The target is a bacterial transglycosylase SLT domain-containing protein.

Target sequence: MRSVLLAAAATLPLLLGGPARAGGVSDATVTAVTDCIRAAAALHRVPPGVIAVLLAVEGGSIGRTSGNTNGTVDIGPMQINEIHLPAIARRWGTSVPAAREALLNNFCANVEAGAWILRTALDSAGGDFWEGVGRYHSRTEVYKDRYLRQVLTQVLRLRDRASSTGAGRTP

Starting antibody Fv, with heavy (HC) and light (LC) chains each numbered sequentially: VH: EVQLQQSGPELVKPGASVKVSCKASGYTFSSGTMYWVKQNHGESLEWIAYINLRLSLIFYNQKFQGKATVTLDKSSSTAFMHLNSLTSEDSAVYYCARSVGRGDFWGQGTLVTVSA VL: QAVVTQESALTTSPGETVTLTCRSSTGAFTGLRLVNWVQEKPDHLFSGLIGVLQNRVPGVPARFSGSLTGDKAVLTITGAQTEDEAIYFCALFELLQWVFGGGTKLTVL

This is the structural model for those sequences.
Amino acid sequence: MRSVLLAAAATLPLLLGGPARAGGVSDATVTAVTDCIRAAAALHRVPPGVIAVLLAVEGGSIGRTSGNTNGTVDIGPMQINEIHLPAIARRWGTSVPAAREALLNNFCANVEAGAWILRTALDSAGGDFWEGVGRYHSRTEVYKDRYLRQVLTQVLRLRDRASSTGAGRTP
Amino acid sequence: EVQLQQSGPELVKPGASVKVSCKASGYTFSSGTMYWVKQNHGESLEWIAYINLRLSLIFYNQKFQGKATVTLDKSSSTAFMHLNSLTSEDSAVYYCARSVGRGDFWGQGTLVTVSA
Amino acid sequence: QAVVTQESALTTSPGETVTLTCRSSTGAFTGLRLVNWVQEKPDHLFSGLIGVLQNRVPGVPARFSGSLTGDKAVLTITGAQTEDEAIYFCALFELLQWVFGGGTKLTVL
Repeated sequence: MRSVLLAAAATLPLLLGGPARAGGVSDATVTAVTDCIRAAAALHRVPPGVIAVLLAVEGGSIGRTSGNTNGTVDIGPMQINEIHLPAIARRWGTSVPAAREALLNNFCANVEAGAWILRTALDSAGGDFWEGVGRYHSRTEVYKDRYLRQVLTQVLRLRDRASSTGAGRTP
Repeated sequence: EVQLQQSGPELVKPGASVKVSCKASGYTFSSGTMYWVKQNHGESLEWIAYINLRLSLIFYNQKFQGKATVTLDKSSSTAFMHLNSLTSEDSAVYYCARSVGRGDFWGQGTLVTVSA
Repeated sequence: QAVVTQESALTTSPGETVTLTCRSSTGAFTGLRLVNWVQEKPDHLFSGLIGVLQNRVPGVPARFSGSLTGDKAVLTITGAQTEDEAIYFCALFELLQWVFGGGTKLTVL
């Protein structure tokens, strides 16, 4: 559980060309996480860095759910809302309980479903990229706006890191 | 239909300032993004500013920091770009553009001429 | 700073398929790399063609399509027509900054 969270957090530096050594995760784990993200991004034609940013913002983990104020539950690393379960199960050709178990316990399945939901949200926004990113989280204006500010904060952190010199890399 | 109407051409002296307006219609002003572009005499394009209209967040090209200031008037659905301390190198056509819905719409351009 | 490179000019004939390319000098994976395409016709008439999600802008003919391959963006015109003679700019949005390519002048003879 913590190892997958650490691997997801470590993926952002790797996606920017930096070393991904935070939190003691192995190179093999970092590679596997990165491969799942790239595969999901390619399949659903979304930028893989957006998936990585959403993982950082969502802060979910394998085996974990989070409750929402409307009584629904968010599942796993990308915090997939359970309202998507019937559609995910249909797309995967499986039962709803099996889809739920995969979202909860399988990182690559969770990220693939998250990328699909992100694509659906982007399409629903008619080409408005940031509106689509906000809709990944919620169509309710207050929650969407708060989420988008968190996403933009992460993007600015990535921008600052990408433009920094080598000074911060020395021990 | 989404339309972007820009203010008319400006002829100004070096050191002066100019304010270019961009009035949006045909879609909710608080939706989508807007950006400002400079087209230089050689027909090259330079991005000036990128605006998230919903959050009223404005991001500038570092080259135009201190040169350009964008403000928004939501009540009139109008964006303004203020250019200060003008030189002959600022002579160009300036465009506002908007990405909203699935569309990408451009204003007609505003010619700014800086002449002694 | 990223530099965006496009072919300076291309010539094609009506009915042929032509591809225009757009590359960033920072061709490494950056995470938030978005590319759109804009057409400039005579008298500075700018119109969007392909949005950052590689969607065709409404009203743009079906012969236009955009894709991302490796470190480049590609605009394809399948069955070019004489009215497609124009200048085509790509714009790279990377880490909250836009960079325009120099434009490709397409001639259709």

All structures and effects of sequence changes here are computed predictions, not measurements.

## Round 1: LC 29 and 95

LC Phe29 to Val is paired with LC Leu95 to Asp. The starting design, the first reference, has no reliable placement on the target, so neither old residue has assignable contacts.

From what the model says, the pair likely diminishes binding, and it is dropped. The variant cannot be placed reliably either, so no contact explains the decline.

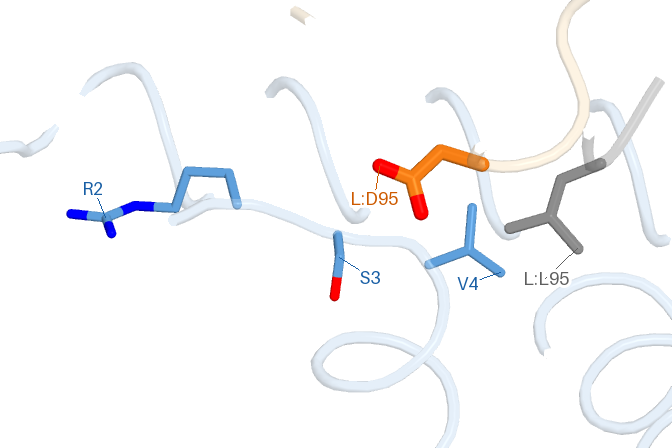
LC Leu95 to Asp near target Arg2, Ser3 and Val4, with the old binder laid onto the new pose (old side chain gray, new orange, target residues blue). Throughout, dashed lines are the polar contacts of just the one model drawn; the text follows the consensus of the predictions, so the two can differ.

## Round 2: HC 54

HC Arg54 to Glu reverses a charge in CDR-H2, where the arginine has no defined partner.

For this change, the model expects binding to fall, and the reference stays. The pose remains too uncertain to offer a structural reason.

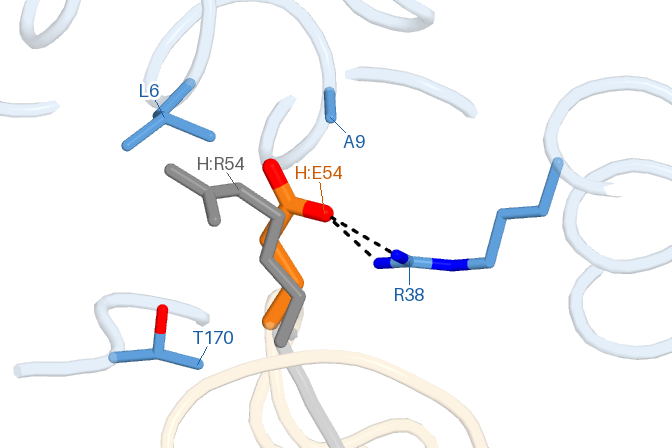
HC Arg54 to Glu with target Leu6, Ala9, Arg38 and Thr170, the old binder laid onto the new pose.

## Round 3: LC 95 and 97

LC Leu95 to Asn and LC Gln97 to Arg both alter CDR-L3. Neither old residue has dependable contacts.

Scored against the target, the variant shows a large gain in predicted affinity and becomes the reference. The Fv now takes a well-defined pose, with LC Asn95 against target Val155 and Arg159. LC Arg97 also lies along target Arg159, despite their shared charge. Arginines can stack, and a neutral amide may suit this partly polar helix surface better than leucine, but neither change can be credited alone.

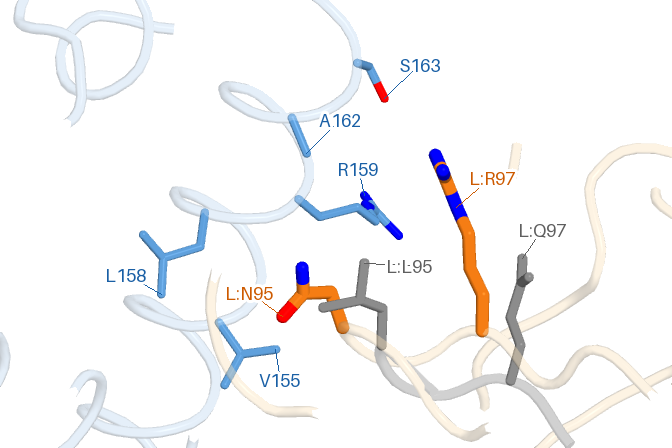
LC Leu95 to Asn and LC Gln97 to Arg, with target Val155, Arg159 and Ser163.

## Round 4: HC 57 and 102

The changes are HC Leu57 to Thr in CDR-H2 and HC Arg102 to Thr in CDR-H3. The leucine grazes target Arg149 and Leu152, and the arginine just reaches target Gly126 and Gly127.

The model indicates that these changes likely weaken binding, so neither is kept. HC Thr102 forms a backbone-to-backbone hydrogen bond with target Gly126, and HC Arg54 gains packing against target Asp145. However, HC Thr57 no longer reaches target Leu152, while LC Phe29 and LC Asn95 lose target Ala52 and Val155, respectively. The lost nonpolar contact may outweigh the gains.

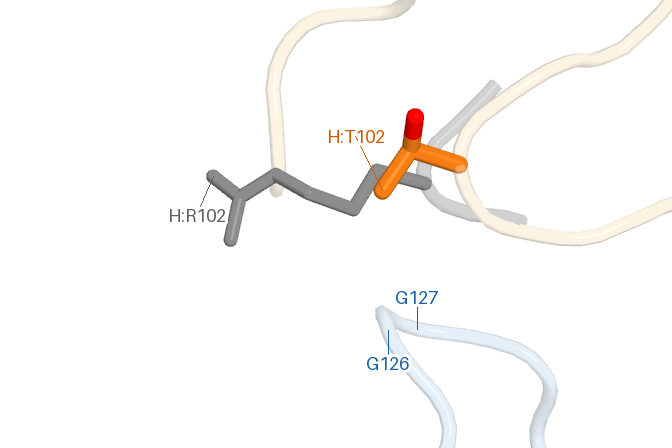
HC Arg102 to Thr beside target Gly126 and Gly127.

## Round 5: LC 29 and 95

LC Phe29 to Val accompanies LC Asn95 to Asp. The CDR-L1 phenylalanine rests on target Ile37, Pro48, Gly49 and Ala52, and the asparagine on target Val155 and Arg159.

For this pair, the model expects binding to fall sharply, and the reference stands. The defined pose disappears even though LC Arg97 is present. Valine may be too small to cover the ring's nonpolar patch, and aspartate may be costly to bury beside target Val155 despite the positive charge nearby. Either or both could be responsible.

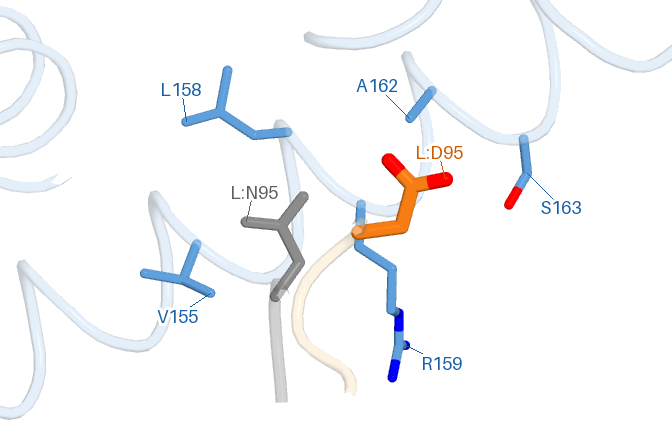
LC Asn95 to Asp with target Val155, Leu158 and Arg159, the variant laid onto the earlier design's pose.

## Round 6: LC 34

LC Leu34 to Tyr enlarges a CDR-L1 side chain that sits against target Pro47 and Phe129.

Set against the target, this variant gives a large loss in computed affinity and is discarded. No reliable pose remains. As the only change, tyrosine accounts for the loss, probably because its rigid ring and hydroxyl do not fit a snug hydrophobic site.

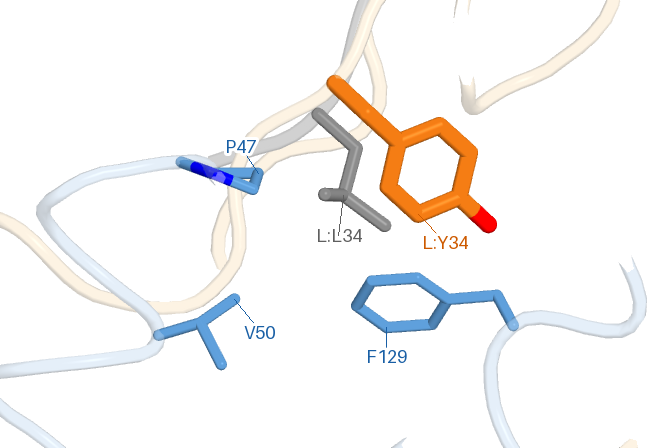
LC Leu34 to Tyr with target Pro47, Val50 and Phe129.

## Round 7: LC 53 and 95

LC Leu53 to His is combined with LC Asn95 to Ala. The CDR-L2 leucine touches target Pro47, Leu122 and Gly127, while the asparagine meets target Val155 and Arg159.

According to the model, the combination likely reduces binding severely, and the reference is unchanged. The Fv has no settled placement. Histidine may be too polar for the leucine's patch, and alanine gives up the amide beside target Arg159, but the two effects cannot be separated.

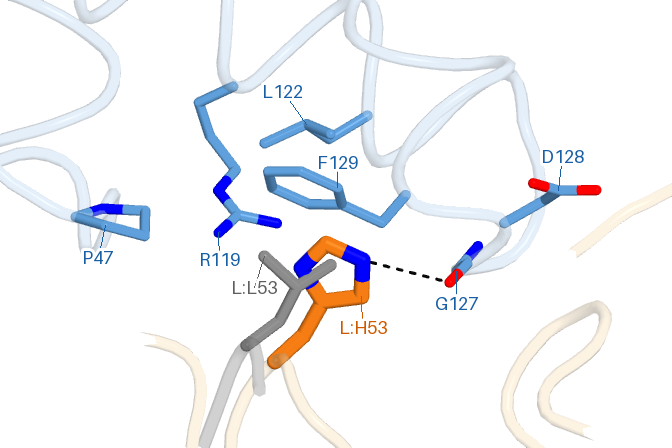
LC Leu53 to His among target Pro47, Leu122, Gly127 and Phe129.

## Round 8: LC 29 and 31

CDR-L1 receives LC Phe29 to Tyr and LC Gly31 to Asp. The phenylalanine covers target Ile37, Pro48, Gly49 and Ala52, and the glycine brushes target Gly49 and Leu158.

Here the model expects binding to drop steeply, so both changes are set aside. The variant has no trustworthy pose. A hydroxyl on a nonpolar patch could be unfavorable, as could a charged side chain where glycine allows a close approach.

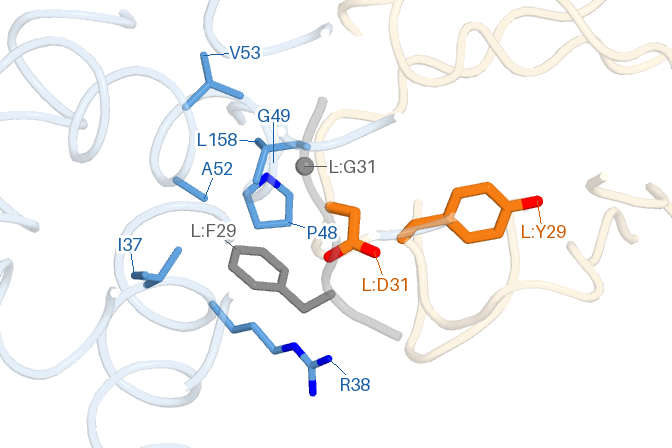
LC Phe29 to Tyr and LC Gly31 to Asp with target Ile37, Pro48, Gly49 and Leu158, the variant laid onto the earlier design's pose.

## Round 9: LC 55 and 98

LC Asn55 to Tyr in CDR-L2 comes with LC Trp98 to Met in CDR-L3. Neither old residue touches the target consistently.

The variant scores as a gain in predicted affinity, and both changes enter the reference. LC Tyr55 hydrogen-bonds to target Arg119 and Asp123 and leans on Gly127, while LC Met98 makes no lasting contact. The HC Gly101 backbone gains a hydrogen bond to target Asp128, although LC Phe29 and LC Asn95 lose target Ala52 and Val155, respectively. Tyrosine's longer reach is a plausible explanation, but an indirect effect of methionine is not excluded.

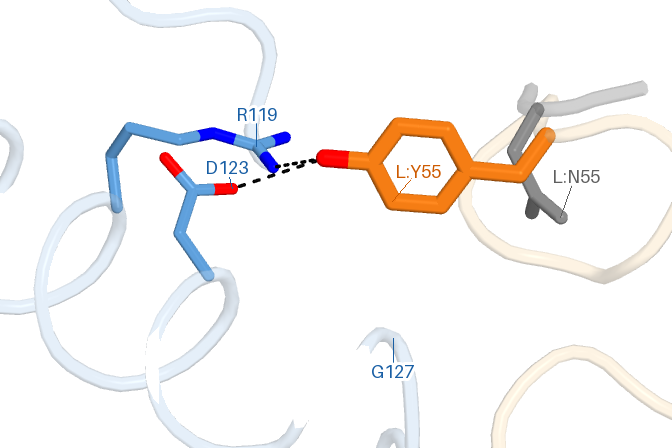
LC Asn55 to Tyr with target Arg119, Asp123 and Gly127.

## Round 10: HC 52

HC Asn52 to Leu replaces a CDR-H2 amide that only skims target Trp130 and Leu152.

From what the model says, this change likely enhances binding, and it is carried forward. HC Leu52 packs against target Trp130, as LC Phe93 now does, and HC Phe59 settles onto target Leu152. HC Leu55 loses target Leu148, and the HC Gly101 bond to target Asp128 disappears. Leucine probably suits the indole better than a polar amide does, helping a hydrophobic cluster close around it.

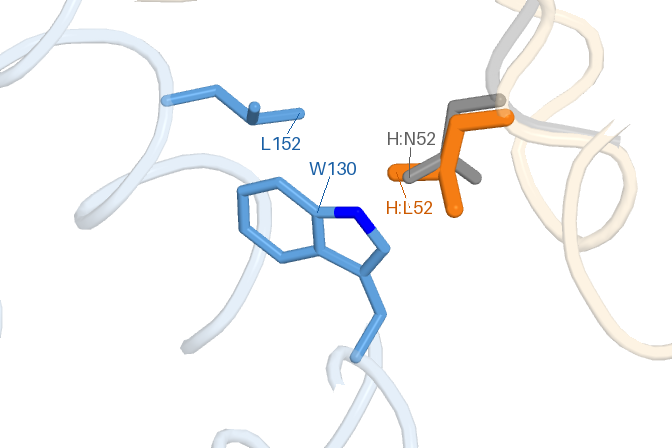
HC Asn52 to Leu beside target Trp130 and Leu152.

## Round 11: HC 54

The change is HC Arg54 to Tyr. In the reference, the arginine forms salt bridges with target Glu131, Glu141 and Asp145, close to the like-charged target Lys144.

For tyrosine, the model expects binding to fall, so arginine stays. HC Tyr54 hydrogen-bonds to the backbone and side chain of target Glu141 and lies against target Lys144, Asp145 and Leu148. The HC Gly32 backbone also bonds to target Asp128, and HC Leu52 reaches target Leu152. These additions apparently do not replace a positive charge within an acidic cluster.

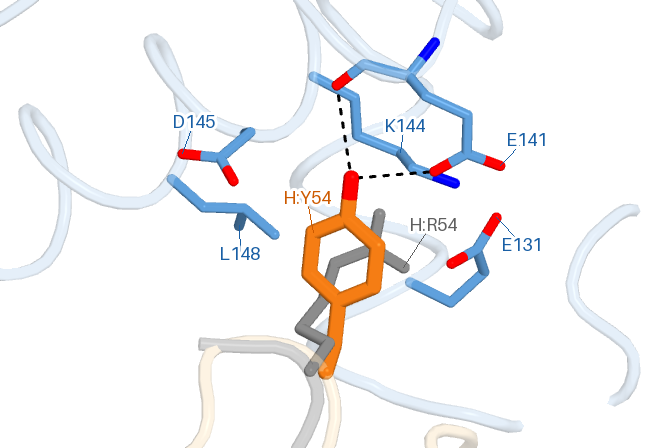
HC Arg54 to Tyr with target Glu131, Glu141, Lys144, Asp145 and Leu148.

## Round 12: HC 33 and LC 33

HC Thr33 to Ala and LC Arg33 to Ile alter the first CDR of each chain. The old residues make glancing contact with target Trp130 and Pro47, respectively.

Scored against the target, the variant shows essentially no change in predicted affinity and is not adopted. Both new residues keep the same marginal contacts. Hydrogen bonds appear from LC Thr30 to the target Met1 backbone and from the LC Asn95 backbone to target Arg159, while LC Leu32 and LC Phe93 come off target Trp130. These shifts may cancel.

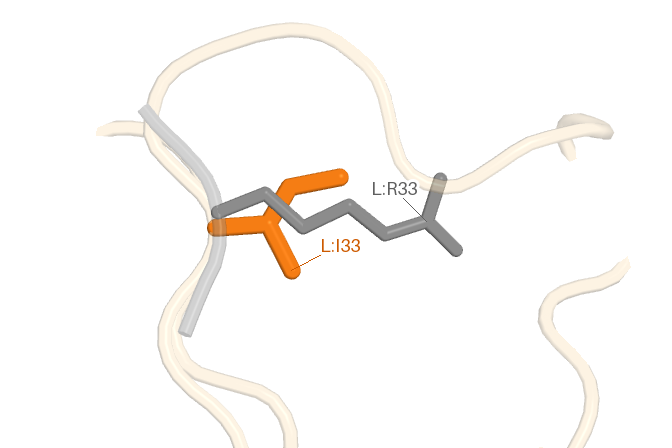
LC Arg33 to Ile, with no target residue near enough to draw.

## Round 13: HC 28

HC Thr28 to Ser removes a methyl group from a CDR-H1 residue with no persistent target contact.

By the model's account, this likely has little or no effect on binding, and the reference is retained. Serine also stays clear of the target, which probably explains the result.

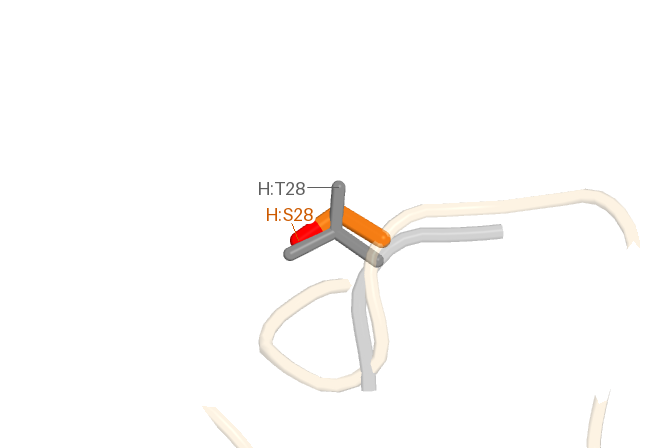
HC Thr28 to Ser, with no target residue within drawing range.

## Round 14: HC 57

HC Leu57 to Ile moves the branch point of a side chain that lightly touches target Arg149 and Leu152.

For this change, the model expects binding to hold, and leucine is kept. Isoleucine makes the same light contacts, and the LC Asn95 backbone gains a hydrogen bond to target Arg159 without evident benefit. This peripheral site seems to accept either isomer.

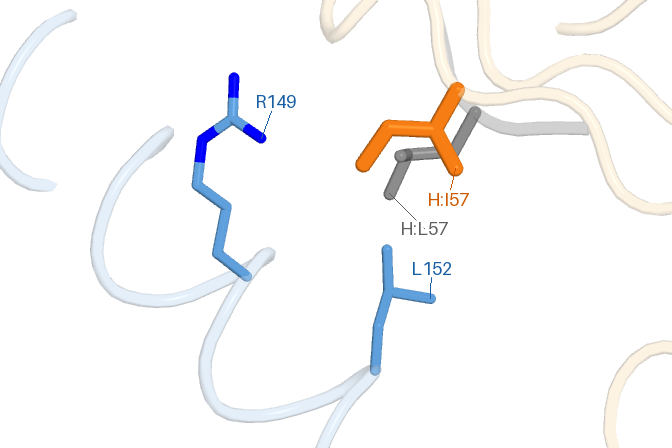
HC Leu57 to Ile beside target Arg149 and Leu152.

## Final design and what the predictions favor

The best design is the round 10 variant, predicted to bind far better than the start. It carries HC Asn52 to Leu, LC Asn55 to Tyr, LC Leu95 to Asn, LC Gln97 to Arg and LC Trp98 to Met.

Final sequence: VH: EVQLQQSGPELVKPGASVKVSCKASGYTFSSGTMYWVKQNHGESLEWIAYILLRLSLIFYNQKFQGKATVTLDKSSSTAFMHLNSLTSEDSAVYYCARSVGRGDFWGQGTLVTVSA VL: QAVVTQESALTTSPGETVTLTCRSSTGAFTGLRLVNWVQEKPDHLFSGLIGVLQYRVPGVPARFSGSLTGDKAVLTITGAQTEDEAIYFCALFENLRMVFGGGTKLTVL

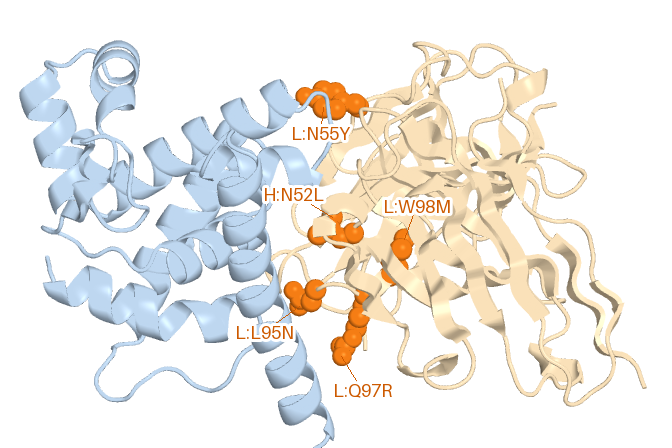
The final complex, with the target pale blue, the binder pale orange and side chains that differ from the start as orange spheres.

The predictions favor a hydrophobic center around target Phe129 and Trp130. LC Leu32, Leu34, Val52 and Leu53 surround the phenylalanine. HC Leu52, LC Leu32 and LC Phe93 meet the tryptophan, to which HC Tyr50 hydrogen-bonds. Nonpolar coverage extends through LC Phe29 on target Ile37 and Pro48, and through HC Phe59 and LC Leu96 on the helix bearing target Leu152.

Around this center, they favor specific polar partners, with HC Arg54 in the target's acidic cluster and LC Tyr55 reaching target Asp123. LC Asn95 and Arg97 lie along target Arg159, with the latter also bonding to target Ser163. Support for these three LC residues comes only from paired changes.

The predictions argue against tyrosine at LC 34 and against giving up the charge at HC 54. With less certainty about individual causes, they disfavor smaller or more polar residues at LC 29, aspartate at LC 31, histidine at LC 53, aspartate or alanine at LC 95, and threonines at HC 57 and 102 together. The peripheral changes tried at HC 28, HC 33 and LC 33, like isoleucine at HC 57, make little predicted difference.